The target was an anti-sigma factor antagonist from Clostridia.

Target sequence: MNEMFELEGTALMIHLPAEVDHPVSDEIRKESDRILSKQYIRTMFFDFEKTAFMDSSGIGLLMGRYRALGMRQGCICAVKVNSRIDKLLHLSGVHRYIEIKKIQEEENR

Starting minibinder sequence: SRERRENEELFAAGLKILKQLVQSMKDNGYDLTVVDGDEAKLAASNDIKEKIAILEILFKKAFEVFLA

Predicted structure:
């Protein structure tokens, strides 16, 4: 698989690109489905460090993976989330279902 | 004001996302009648903060259907 996906034990880390749109979301869904078919994944981590933009397909991806892992509390975690993405996740209400960890910002920003 | 402009931008982005999400869910066979009924509340509102709050409610309803 490409650099986007990293397995560690039962954790799957997904390093999102700068723009999470329909083609990107579809690729992630398909590949994560393939991984799930072959091994047990307890938690998916979506790394937003490089992500500046996300549309409805990204919201759908997060919620779809939440459902696929059985809607267990904490099974989906968005990490290194910047303030723009955080506002979108909260506006959409995704934070009620998935864990969100904001990127640590330096004091002057 | 800057706050009003920021709220209008947030609302516009969120509304676009909600419309895309709802259409995708309808295309996949979900019954979103509950969400359709509340769109009139958005059209009737002239207060951007109220519109954002209504939008948040519509998202919540859509996800409740998706996860039911």

All structures and binding effects described here were predicted by computation, and none was measured in a laboratory.

## Design 1: I17T

I17T, in helix 1 of the binder, was predicted to destabilize the complex greatly relative to the starting sequence, which served as the initial template. Threonine still lay against target Ser56, as isoleucine had, but binder Leu67 lost contact with target Arg67. The smaller, more polar side chain probably covered the surface around Ser56 less well.

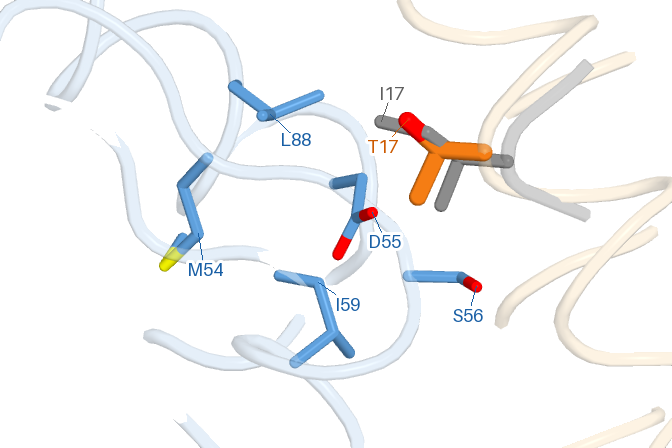
I17T near target Asp55, Ser56 and Leu88, with the old side chain in gray, the new one in orange and target residues in blue. The close-ups each come from a single predicted structure, whose polar contacts are dashed; the text counts only contacts that most of the models share.

## Design 2: L21R

The helix 1 edit L21R was predicted to destabilize the complex. Leucine had only grazed target Ser56, and arginine merely brushed Ser56 and Gly60. Although binder Phe59 gained contact with target Leu91, and binder Phe63 with target Gly93, a charge with no partner at the interface may have cost more.

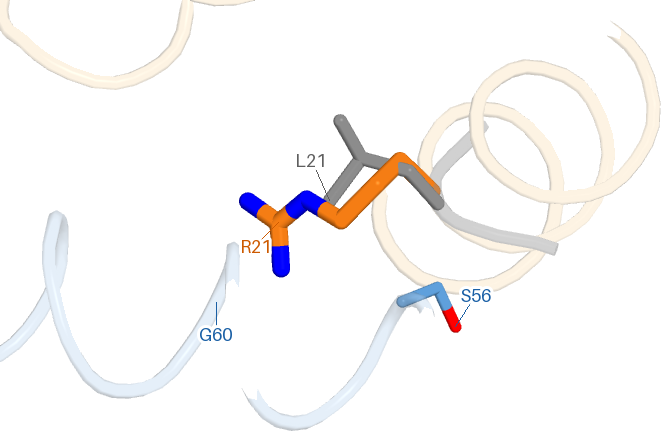
L21R beside target Ser56 and Gly60.

## Design 3: L67V

A large destabilization was predicted for L67V, near the end of helix 3. Leucine had rested against target Met63, Tyr66, Arg67, Met71 and Tyr97, whereas valine no longer reached Met63 or Arg67. Spanning this largely hydrophobic patch seemed to require the longer side chain.

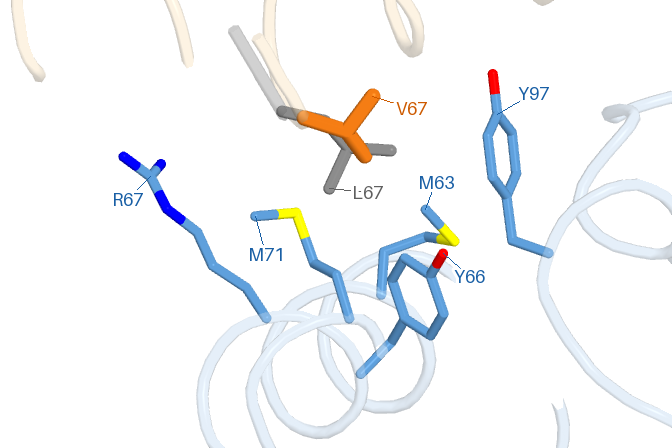
L67V among target Met63, Tyr66, Arg67, Met71 and Tyr97.

## Design 4: F59N

In helix 3, F59N was predicted to destabilize the complex severely. The phenyl ring had packed against target Ser92, and asparagine instead formed a hydrogen bond to that residue's backbone. Binder Leu21 gained contact with target Ser56 and Ile59, and binder Phe63 with target Gly93, but these gains apparently could not replace the ring's nonpolar surface.

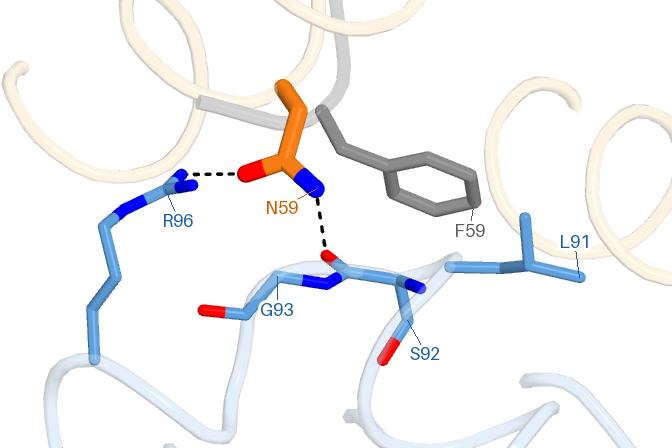
F59N with target Leu91, Ser92, Gly93 and Arg96.

## Design 5: Q20G

Q20G, in helix 1, was predicted to stabilize the complex greatly, and this design became the template. Glutamine had packed against target Ser56 and hydrogen-bonded to it, while glycine hardly reached it. Elsewhere, binder Phe59 gained contact with target Leu91. An exposed hydrogen bond often adds little because water competes for it, and removing the side chain may have let the binder settle more favorably.

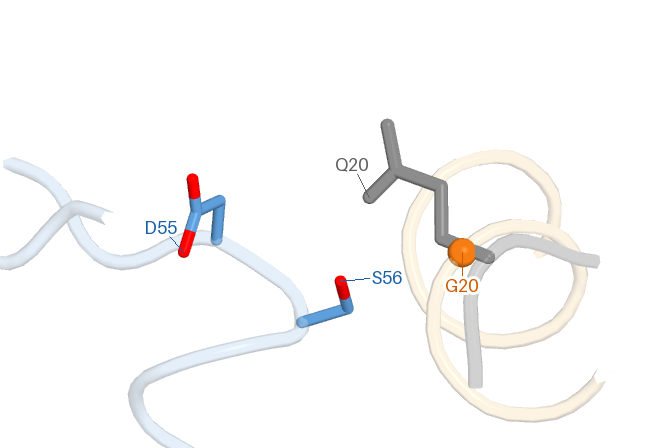
Q20G next to target Asp55 and Ser56.

## Design 6: G14W

Adding G14W to helix 1 of the new template was predicted to be strongly destabilizing. Glycine had made only glancing contact with target Leu88 and Leu91. With tryptophan, the binder could not be placed reliably on the target, which suggested that there was no room for so large a ring.

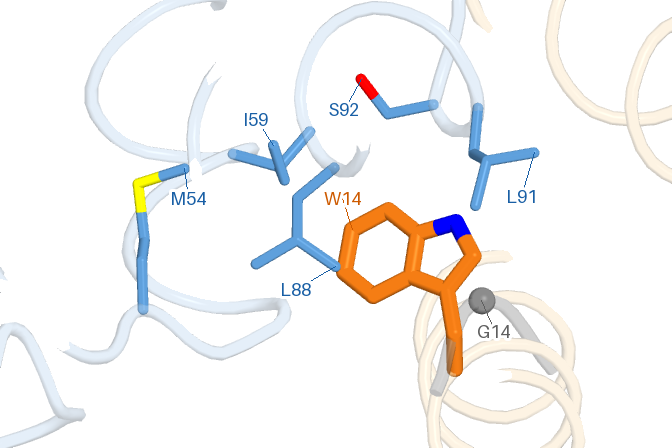
G14W with target Met54, Ile59, Leu88, Leu91 and Ser92.

## Design 7: F59E

The prediction for F59E was a far less stable complex. Glutamate kept the contact with target Ser92 but lost Leu91, as did binder Glu56, and binder Leu67 lost target Arg67. Binder Leu21 and Phe63 made the same gains as in design 4. Putting a carboxylate beside a hydrophobic patch probably carried a heavy cost in lost hydration.

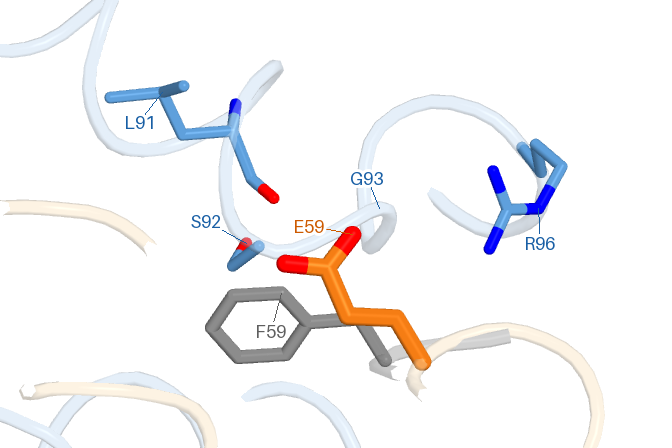
F59E near target Leu91, Ser92, Gly93 and Arg96.

## Design 8: F59Q

F59Q was predicted to destabilize the complex. Glutamine stayed against target Ser92 and hydrogen-bonded to the backbone of Leu91, but binder positions 55, 56 and 59 all stopped packing against that leucine. Binder Leu21, Phe63 and Leu67 changed contacts as in design 7. A backbone hydrogen bond again seemed a poor exchange for hydrophobic packing.

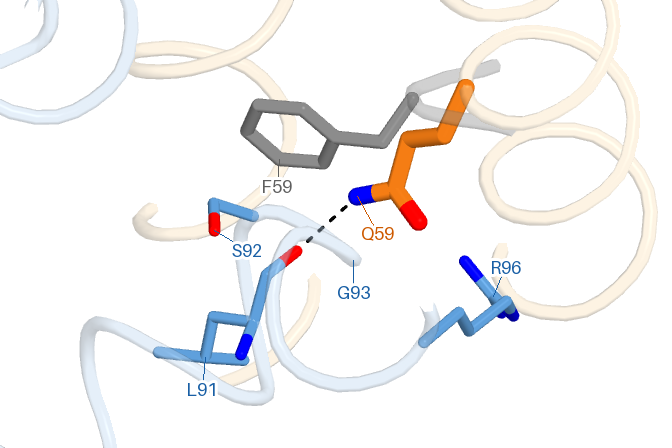
F59Q alongside target Leu91, Ser92, Gly93 and Arg96.

## Design 9: F63L

The helix 3 edit F63L was predicted to stabilize the complex, and it joined Q20G in the template. Like phenylalanine, leucine contacted target Met63, Val94 and Tyr97, but it exchanged target Ile59 for Gly93. Binder Leu67 lost contact with target Arg67. The branched aliphatic side chain may have fitted this hydrophobic site more comfortably than a flat ring.

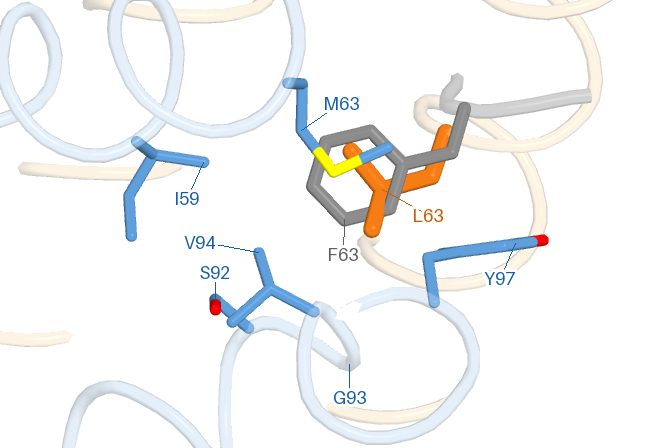
F63L among target Ile59, Met63, Gly93, Val94 and Tyr97.

## Design 10: L63P

At the same position, L63P was predicted to destabilize the complex severely. Leucine had sat against target Met63, Gly93, Val94 and Tyr97, whereas the proline design gave no dependable bound arrangement. Proline lacks the backbone amide hydrogen that a helix relies on, so it probably distorted helix 3.

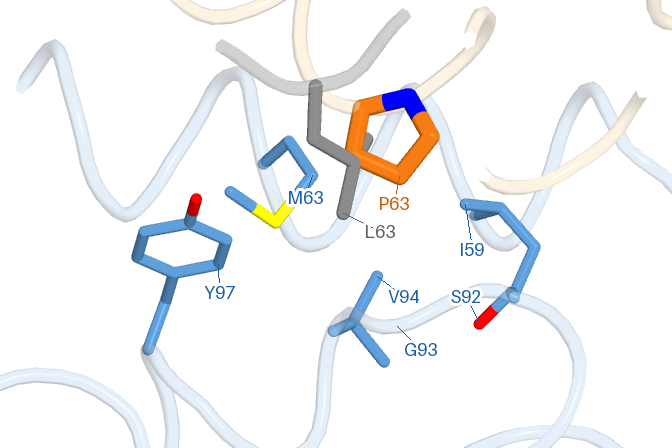
L63P with target Met63, Gly93, Val94 and Tyr97.

## Design 11: F59L

With F59L, the complex was predicted to be destabilized. Leucine retained the ring's contacts with target Leu91 and Ser92, while binder Ile17 lost contact with target Asp55. The local contacts did not explain the result, though leucine may have filled the site less completely.

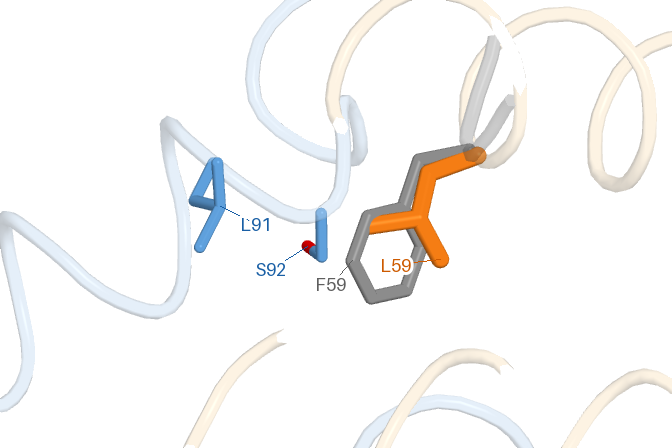
F59L beside target Leu91 and Ser92.

## Design 12: R4E

R4E, early in helix 1, left the predicted stability essentially unchanged and was not kept. Neither arginine nor glutamate made lasting contact with the target, which probably explained why reversing the charge mattered so little.

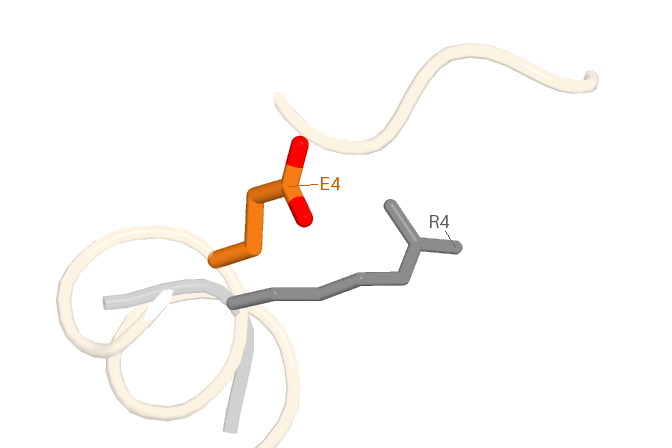
R4E, with no target residue close enough to be drawn.

## Design 13: I52E

The helix 3 edit I52E was predicted neither to stabilize nor to destabilize the complex appreciably, so the template stood. Isoleucine had just skimmed target Leu91, and glutamate made no persistent contact. Binder Leu10 lost contact with target Leu91, and binder Leu63 with target Met63, at no evident cost. Position 52 appeared to be peripheral.

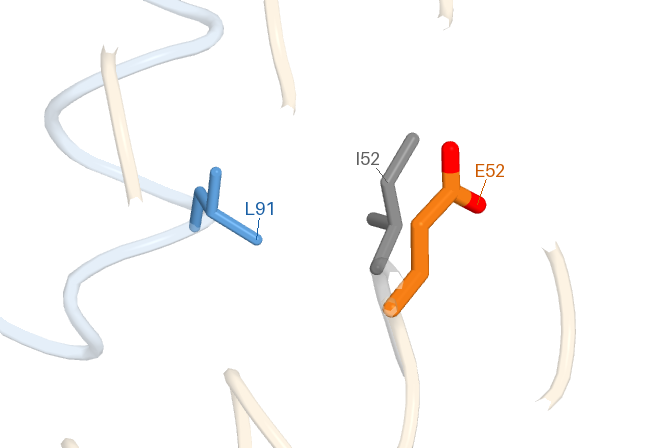
I52E near target Leu91.

## Design 14: F66W

F66W, toward the end of helix 3, was predicted to destabilize the complex. Tryptophan preserved the packing against target Met63, Gly64 and Arg67, as well as the backbone hydrogen bond to Arg67. However, binder Tyr30 lost its own hydrogen bond to that arginine, and binder Leu63 lost target Met63. The larger ring may have disturbed its neighbors.

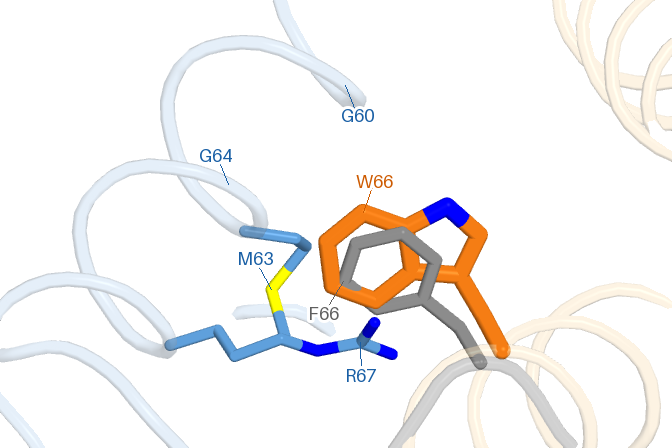
F66W with target Gly60, Met63, Gly64 and Arg67.

## Design 15: A13R

Predicted stability stayed about the same with A13R, in helix 1, and the edit was not carried forward. Alanine had scarcely reached target Leu88, whereas arginine packed against it but also came close to target Arg84. The added packing and the repulsion between like charges may have cancelled.

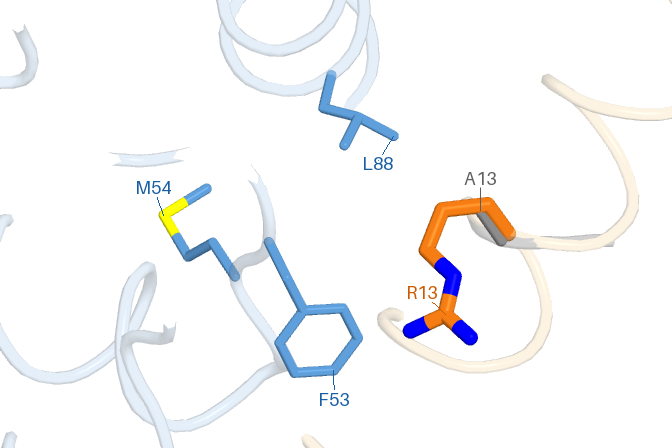
A13R near target Phe53, Met54 and Leu88.

## Design 16: F59W

For F59W, the prediction was a large destabilization. Tryptophan kept target Leu91 and Ser92 and also reached target Ile59, while binder Leu63 lost target Met63. That loss had been tolerated in design 13, so crowding by the bulkier ring seemed the likelier cause.

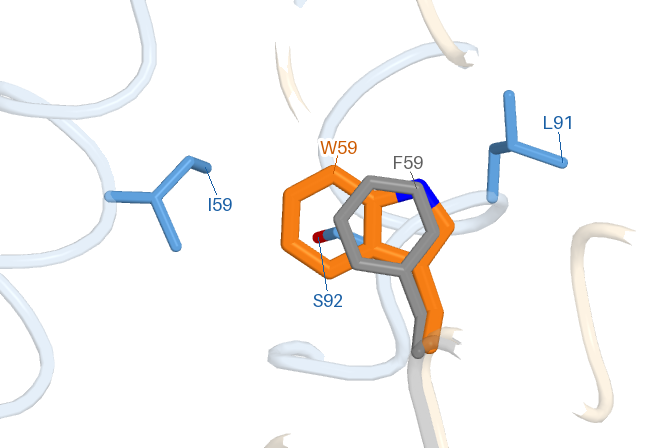
F59W beside target Ile59, Leu91 and Ser92.

## Design 17: L18Y

In helix 1, L18Y was predicted to stabilize the complex, and it entered the template alongside Q20G and F63L. Neither leucine nor tyrosine consistently touched the target, so the contacts did not explain the gain. An indirect effect on the packing of the binder's own helices was possible.

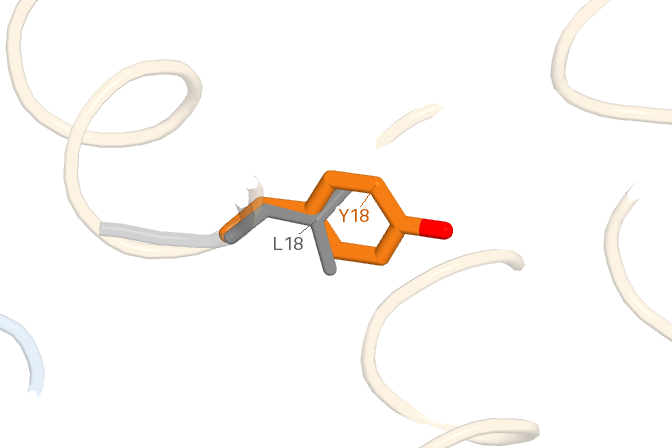
L18Y, with no target residue near enough to be shown.

## Design 18: F59Q

Made on the updated template, F59Q was again predicted to destabilize the complex and was not kept. Glutamine held on to target Ser92 but lost Leu91, this time without a backbone hydrogen bond, and binder Ile17 lost target Leu88. On both templates, the polar amide seemed a poorer partner for Leu91 than the phenyl ring.

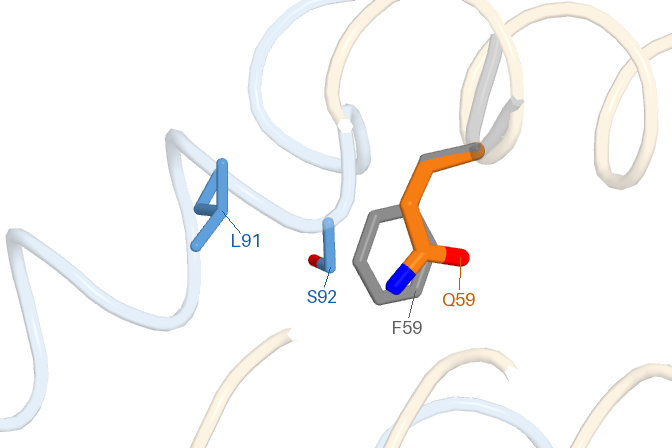
F59Q next to target Leu91 and Ser92.

## The best design

Design 17, carrying L18Y, Q20G and F63L, ranked highest. It was predicted to form a far more stable complex than the starting sequence, and its interface was modelled with confidence.

Final sequence: SRERRENEELFAAGLKIYKGLVQSMKDNGYDLTVVDGDEAKLAASNDIKEKIAILEILFKKALEVFLA

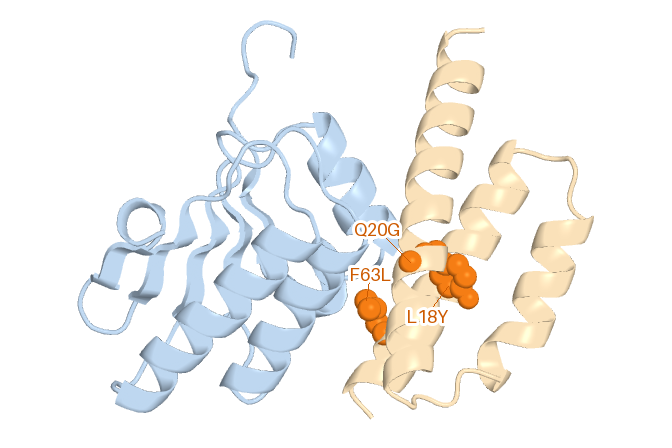
The whole final complex, with the target in pale blue, the binder in pale orange and the side chains that differ from the start as orange spheres.

## What the predictions favored

The predictions favored a mostly hydrophobic interface, carried largely by helix 3, with closely matched side-chain sizes. Binder position 59, against target Leu91 and Ser92, did best with phenylalanine: leucine and glutamine were worse, and asparagine, glutamate and tryptophan far worse. Around target Met63, the preferred binder residues were leucine over phenylalanine at 63, phenylalanine over tryptophan at 66, and leucine over valine at 67.

In helix 1, isoleucine suited position 17 much better than threonine, and in the best design it lay against target Asp55, Ser56 and Leu88. Glycine was favored at binder positions 14 and 20, and tyrosine at 18, away from the target. Other binder contacts were present but never tested by an edit: Leu10, Leu55 and Glu56 around target Leu91, Lys60 against target Arg96, and the hydrogen bond from loop residue Tyr30 to target Arg67.

Charge changes at binder positions 4, 13 and 52 made little difference. The predictions argued against arginine at 21, proline at 63, tryptophan at 14, 59 or 66, and trading the hydrophobic packing at 59 for a hydrogen bond or a charge.